Biochemist: The binder covers a surface of 2-iminobutanoate/2-iminopropanoate deaminase made mostly of loops, with a short stretch of strand.

The target sequence is: MKEAVLTSNAPQPIGPYSQAVLSKGILYISGQLPLNPNTNKLAIGIEDQARQCLENLKHILIEKGLEMNSVLKTTIFVTDLSDFQTVNEIYAEYFSKPFPARSTIQVAELPMNAMIEIELMAEVKR

The starting design, a helical minibinder of 64 residues, is: GKSRYEEYQEKYVKFSIPEAIEELRKNVPDEWVDEALENLKRLGVSEEKMRNAIALAIALALAR

Computed backbone of the complex, before any changes:
């Protein structure tokens, strides 16, 4: 029923999770840390971290032939909401109207001491 | 300064792949390791990418 989706162009999962899962026309993409998918090092600073998260998400979408305009919902996790405007400016570069539904929340901590993590769901066209 | 994650990454990226896998199995159940390695092999990732992926996984397991 559900199908695991995996690309080498995003950080590789090791553990009890998939990079993304496709089911009933919806692609669910795991939260992307701002890791360079080749070196697995964190990007430096909130601007580059936000951009790296979005690039990782974009590469996973491309694996299924999708673009950012297929995205229905995003969730943005940050460790400091004072970064919200900066994140929002970077985010806006990746989306066009109609924008995805969105949640943005501050969390106590993210893996790797990342400042941001982004997950999304996208519609797969038949 | 370097985070604990970065210290572990730098250490274990220098291991041979078999040695890095052995270290990973100390902290990650074999079935998850086996599935990840099968996926990496199927994707045909470079040795460098494989080392980086394993080192990150070890860092996440050890640094908590």
């Amino acid at each position: 029923m559900k199908e695991a989706v995996l690309t080498s162009n995003a950080p590789q999962p090791i553990g009890p999770y998939s990079q993304a899962v496709l089911s009933k026309g919806i692609l669910y993409i795991s939260g992307q840390l701002p890791l360079n998918p080749n070196t697995n090092k964190l990007a430096i600073g909130i601007e580059d971290q936000a951009r790296q998260c979005l690039e990782n998400l974009k590469h996973i979408l491309i694996e299924k032939g999708l673009e950012m305009n297929s995205v229905l919902k995003t969730t943005i996790f940050v460790t400091d909401l004072s970064d919200f405007q900066t994140v929002n400016e970077i985010y806006a570069e990746y989306f066009s109207k109609p924008f995805p539904a969105r949640s943005t929340i501050q969390v106590a901590e993210l893996p790797m001491n990342a400042m941001i993590e982004i997950e999304l769901m996208a519609e797969v066209k038949r | 300064g370097k985070s604990r994650y970065e210290e572990y990454q730098e250490k274990y990226v220098k291991f041979s792949i078999p040695e890095a896998i052995e270290e990973l199995r100390k902290n990650v159940p074999d079935e998850w390791v086996d599935e990840a390695l099968e996926n990496l092999k199927r994707l045909g990732v470079s040795e460098e990418k494989m080392r980086n992926a394993i080192a990150l996984a070890i860092a996440l397991a050890l640094a908590r």

How do the two meet?

Structural biologist: Binder helix 3 lies along the target's loop residues from L6 to P16. Helix 4 reaches that segment too, along with target N38 to N40 and M112, while helix 1 meets target N40, M112 and N113. All the structures and binding effects we discuss are computed rather than measured.

Biochemist: What does W32F+L56F do to the starting design?

Structural biologist: Binder W32 in helix 3 rests on target G15 and P16, and L56 in helix 4 on target N40 and M112. The pair is predicted to bind better and becomes the reference, the design we build on and compare against. F32 keeps the same partners and F56 adds target L35, while binder N52 loses a backbone hydrogen bond to target N40. Neither substitution can be credited alone.

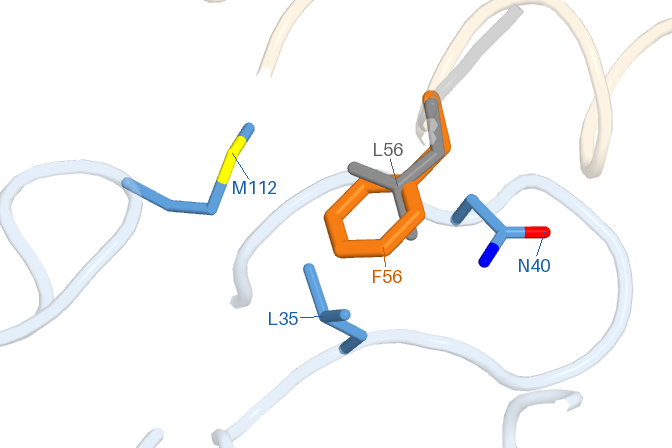
L56F beside target L35, N40 and M112, with the old side chain gray, the new one orange and target residues blue. In every panel, a dashed line is a polar contact in that particular model; a bond that most other predictions lack is treated as absent in the text.

Biochemist: And Q9F, in helix 1?

Structural biologist: Binder Q9 hydrogen bonds to the backbone of target N40. This design comes out far behind in the prediction. No reliable bound arrangement emerges, so I can only infer that a nonpolar ring suits this backbone less well than an amide.

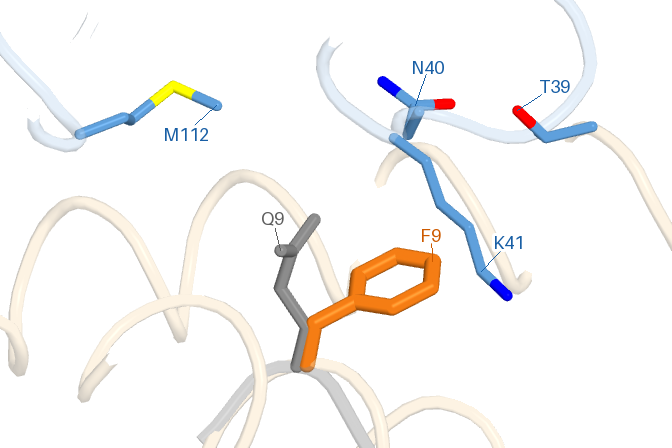
Q9F with target T39, N40, K41 and M112.

Biochemist: What about N52D, in helix 4?

Structural biologist: Binder N52 hydrogen bonds to the backbone of target N38 and leans on T39. The substitution is computed to be strongly unfavorable, and the binder cannot be placed with confidence. Aspartate has nearly the same shape but is charged and lacks the amide donor, which may be what that backbone needs.

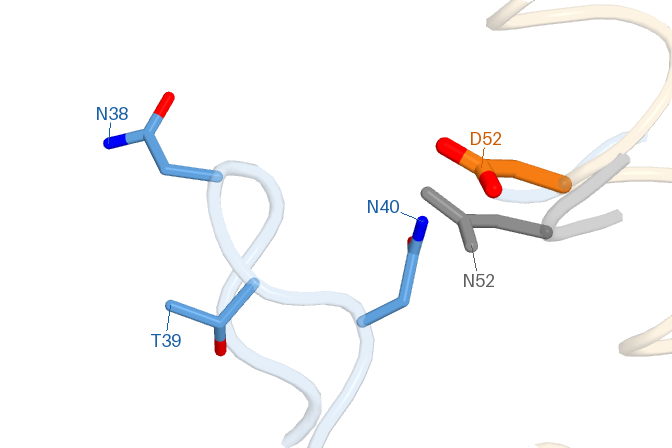
N52D with target N38, T39 and N40.

Biochemist: How does A36F fare?

Structural biologist: Binder A36, in helix 3, touches target I14. The design is predicted to bind more tightly and is the new reference. F36 spans target Q12 and I14, and binder L24 and V28 now meet I14 too, although Y5 loses target N113. The gain probably comes from enclosing that isoleucine in nonpolar side chains.

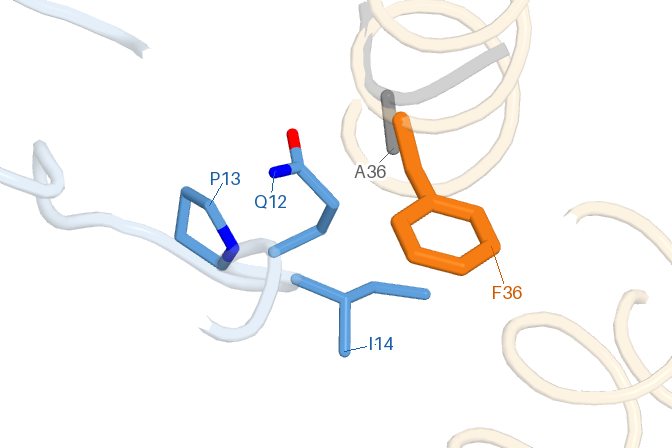
A36F with target Q12, P13 and I14.

Biochemist: What does Q9F do on this reference?

Structural biologist: The glutamine still bonds to the backbone of target N40, and its replacement is predicted to bind worse. This time F9 settles against target N40 and K41, while binder Y5 takes up a hydrogen bond to the N40 backbone. Those contacts apparently do not make up for losing the polar side chain, so Q9 stays.

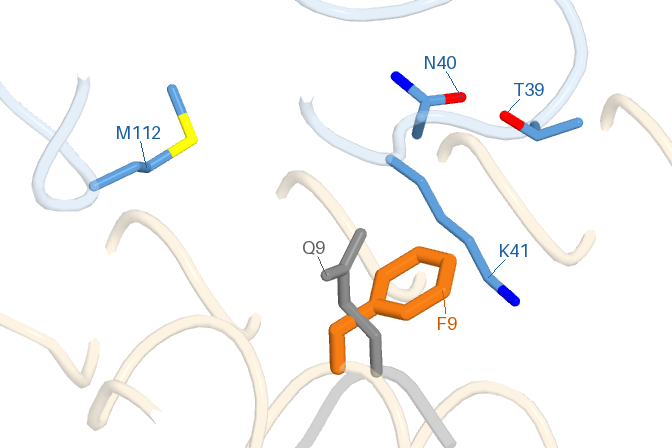
Q9F near target T39, N40, K41 and M112.

Biochemist: And L43P, in helix 3?

Structural biologist: Binder L43 lies against target L6 and S8. Proline comes out behind in the prediction. It only grazes S8, though binder Y5 again gains the bond to target N40. Lost packing is a likely cause, and proline may also disturb the helix.

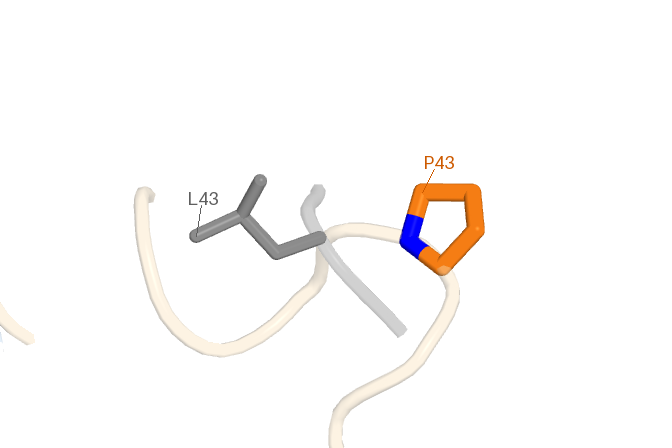
L43P, with the old binder laid onto the new pose.

Biochemist: What happens with A57Y?

Structural biologist: Binder A57, in helix 4, contacts target I14. Predicted binding is about the same, so alanine remains. Y57 meets target P13 and I14 and hydrogen bonds to target Y17 and the Q12 backbone. These added contacts do not explain why nothing is gained.

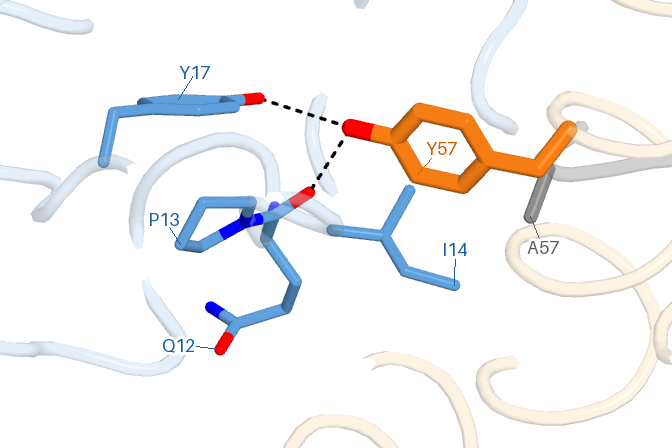
A57Y with target Q12, P13, I14 and Y17.

Biochemist: How about F32Y?

Structural biologist: Binder F32 covers target G15 and P16. The design comes out level in the prediction, and the reference keeps F32. Tyrosine covers the same pair, suggesting that the ring does the work. Glycine and proline often make a good seat for a flat aromatic face.

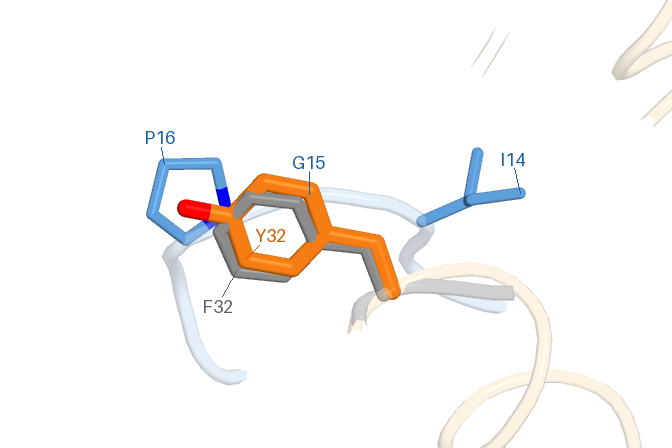
F32Y with target I14, G15 and P16.

Biochemist: What does L43Q give?

Structural biologist: It replaces the leucine resting on target L6 and S8, and is predicted to bind more weakly. Q43 still reaches both, and binder Q9 gains a hydrogen bond to the backbone of target T39. With the partners preserved, the likely difference is chemical: a polar amide is a poorer neighbor for target L6.

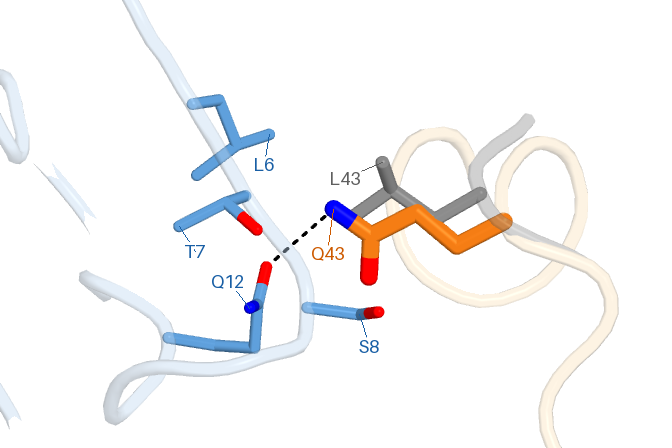
L43Q with target L6, T7, S8 and Q12.

Biochemist: And the binder's L40N?

Structural biologist: L40, in helix 3, sits against target Q12. Computed binding hardly changes, and the reference stands. The asparagine makes only glancing contact with Q12, so this leucine's packing seems to contribute little.

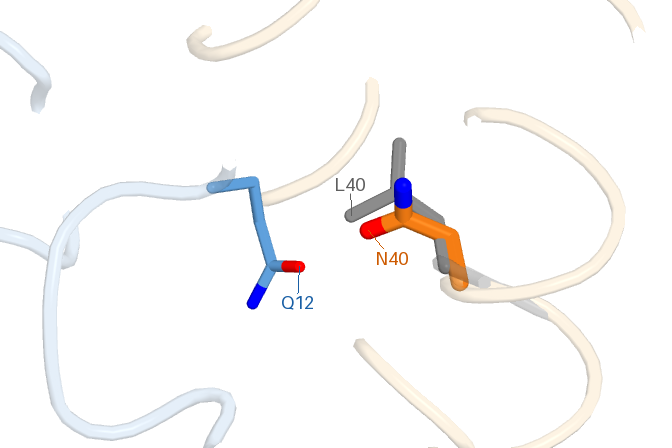
L40N with target Q12.

Biochemist: What comes of E10D, in helix 1?

Structural biologist: Binder E10 just brushes target K41. The substitution is computed to be neutral and is not kept. D10 forms a salt bridge with K41, and binder Q9 also meets that lysine. Surface charges are already well hydrated, which may be why pairing them yields so little.

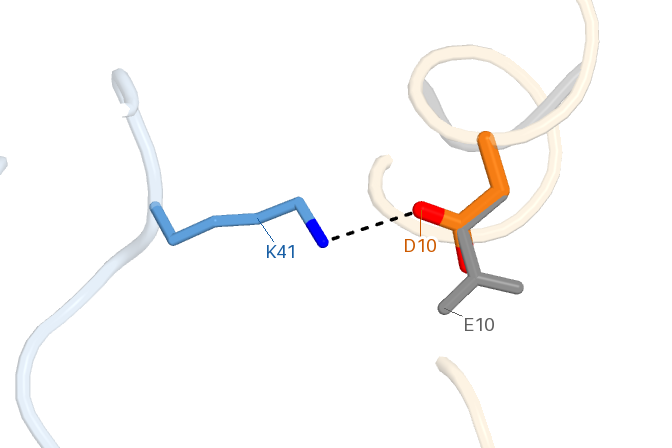
E10D with target K41.

Biochemist: How does N39Y+N52Y compare?

Structural biologist: Binder N39, in helix 3, touches target L6, while N52 bonds to the backbone of target N38 and contacts T39. The pair is predicted to bind far worse. There is no dependable pose to inspect. Losing the N52 amide could contribute, but the two effects cannot be separated.

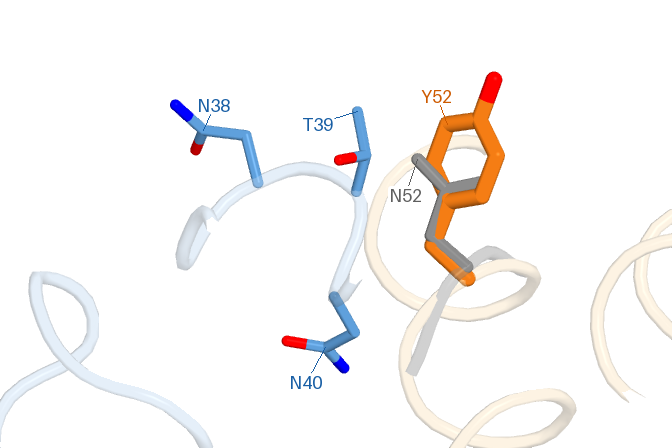
N52Y, from N39Y+N52Y, with target N38, T39 and N40.

Biochemist: And E35N+N52Y?

Structural biologist: Binder E35, in helix 3, skims target G15, and N52 has the contacts just described. This design comes out behind in the prediction. N35 finds no consistent partner, and Y52 stays against target T39 without the N38 backbone bond, while binder L43 adds target T7. All the N52 replacements point toward a need for its amide, though only N52D isolates the position.

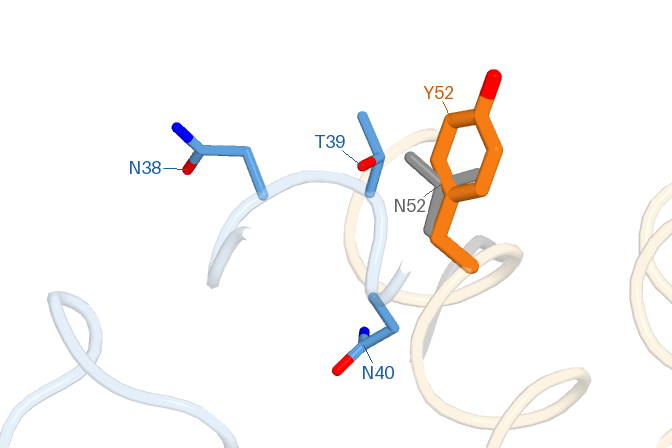
N52Y, from E35N+N52Y, with target N38, T39 and N40.

Biochemist: What about F56G?

Structural biologist: Binder F56 lies against target L35, N40 and M112. Glycine comes out ahead in the prediction, making this the reference. G56 scarcely reaches N40, but binder Y5 now contacts target L35 and L42 and bonds to the N40 backbone, while Q9 loses its bond there. Removing the ring plausibly gives Y5 room to settle. Its hydrogen bond also appears in designs predicted to bind worse, so the packing may matter more.

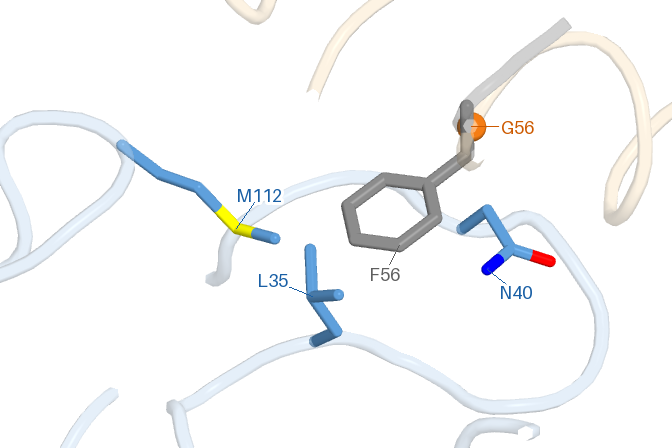
F56G with target L35, N40 and M112.

Biochemist: How does L43Y do?

Structural biologist: Binder L43 still rests on target L6 and S8. Tyrosine is computed to be unfavorable, even though it contacts target L6, T7 and S8 and hydrogen bonds to the L6 backbone. The contacts alone do not account for that. Together with proline and glutamine, it suggests a preference for leucine's size and nonpolar character.

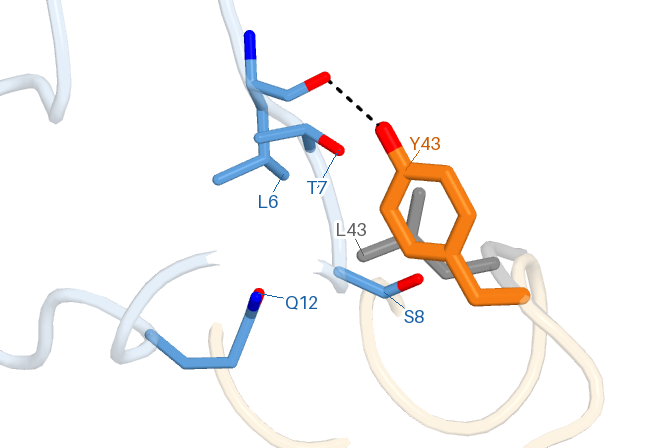
L43Y with target L6, T7, S8 and Q12.

Biochemist: What does E6D+K49D do?

Structural biologist: Binder E6, in helix 1, lightly touches target L42 and I44. K49, in helix 4, lies against target S8 and N38, hydrogen bonding to N38 and the S8 backbone. The pair is predicted to bind more weakly. D6 only brushes L42, D49 keeps N38 but loses S8, and binder A53 loses a backbone hydrogen bond to target N40. Aspartate is probably too short to bridge the two loops, although E6D may share the cost.

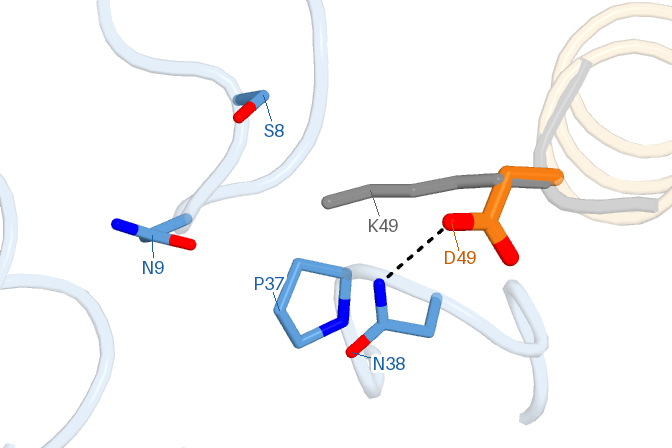
K49D with target S8, N9, P37 and N38.

Biochemist: And V45Y?

Structural biologist: Binder V45, in the loop between helices 3 and 4, has marginal contact with target S8. The prediction is essentially unchanged, so valine stays. Y45 lies on target S8 and Q12 and hydrogen bonds to Q12, while binder Y5 loses target L42. The gains and the loss may cancel.

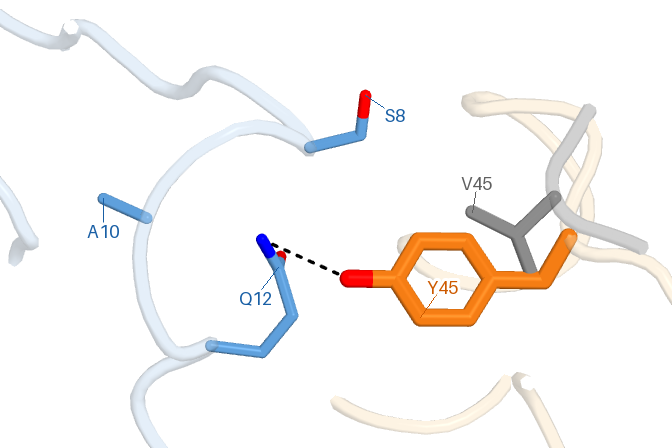
V45Y with target S8, A10 and Q12.

Biochemist: Which design is best overall?

Structural biologist: The one carrying W32F+A36F+L56G relative to the start. It is predicted to bind far better than the starting design, with a confidently modelled interface.

Its sequence is: GKSRYEEYQEKYVKFSIPEAIEELRKNVPDEFVDEFLENLKRLGVSEEKMRNAIAGAIALALAR

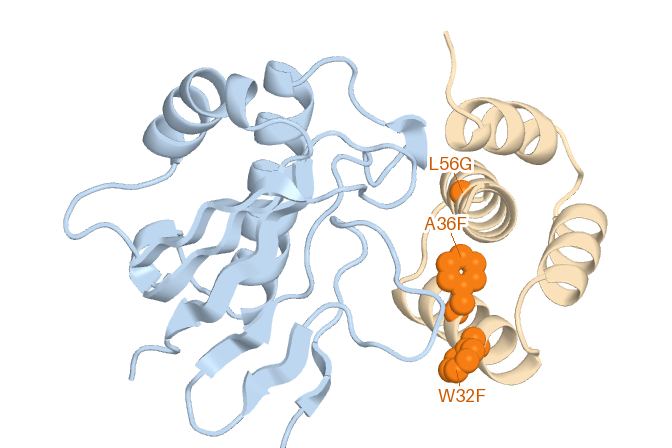
The final complex, with the target pale blue, the binder pale orange and side chains that differ from the start as orange spheres.

Biochemist: So what does this target want from a binder?

Structural biologist: The predictions favor nonpolar cover for target I14, supplied by binder F36 with L24, V28 and A57. They favor leucine at binder position 43, against target L6 and S8, and accept either phenylalanine or tyrosine at 32, over target G15 and P16.

Around target N38 to N40, they favor polar partners. Binder N52 bonds to the N38 backbone, Q9 ends up bonded to the T39 backbone, and K49 links target N38 to S8, though the evidence for that lysine comes from a paired substitution. Glycine is preferred to phenylalanine at binder position 56, apparently leaving room for Y5 to reach target L35 and L42.

On the binder, the predictions argue against phenylalanine at 9, against proline, glutamine or tyrosine at 43, and against giving up the amide at 52. Extra hydrogen bonds from 45 or 57, or a salt bridge from 10, bring no computed benefit, so a new contact is not by itself a reason to keep a substitution.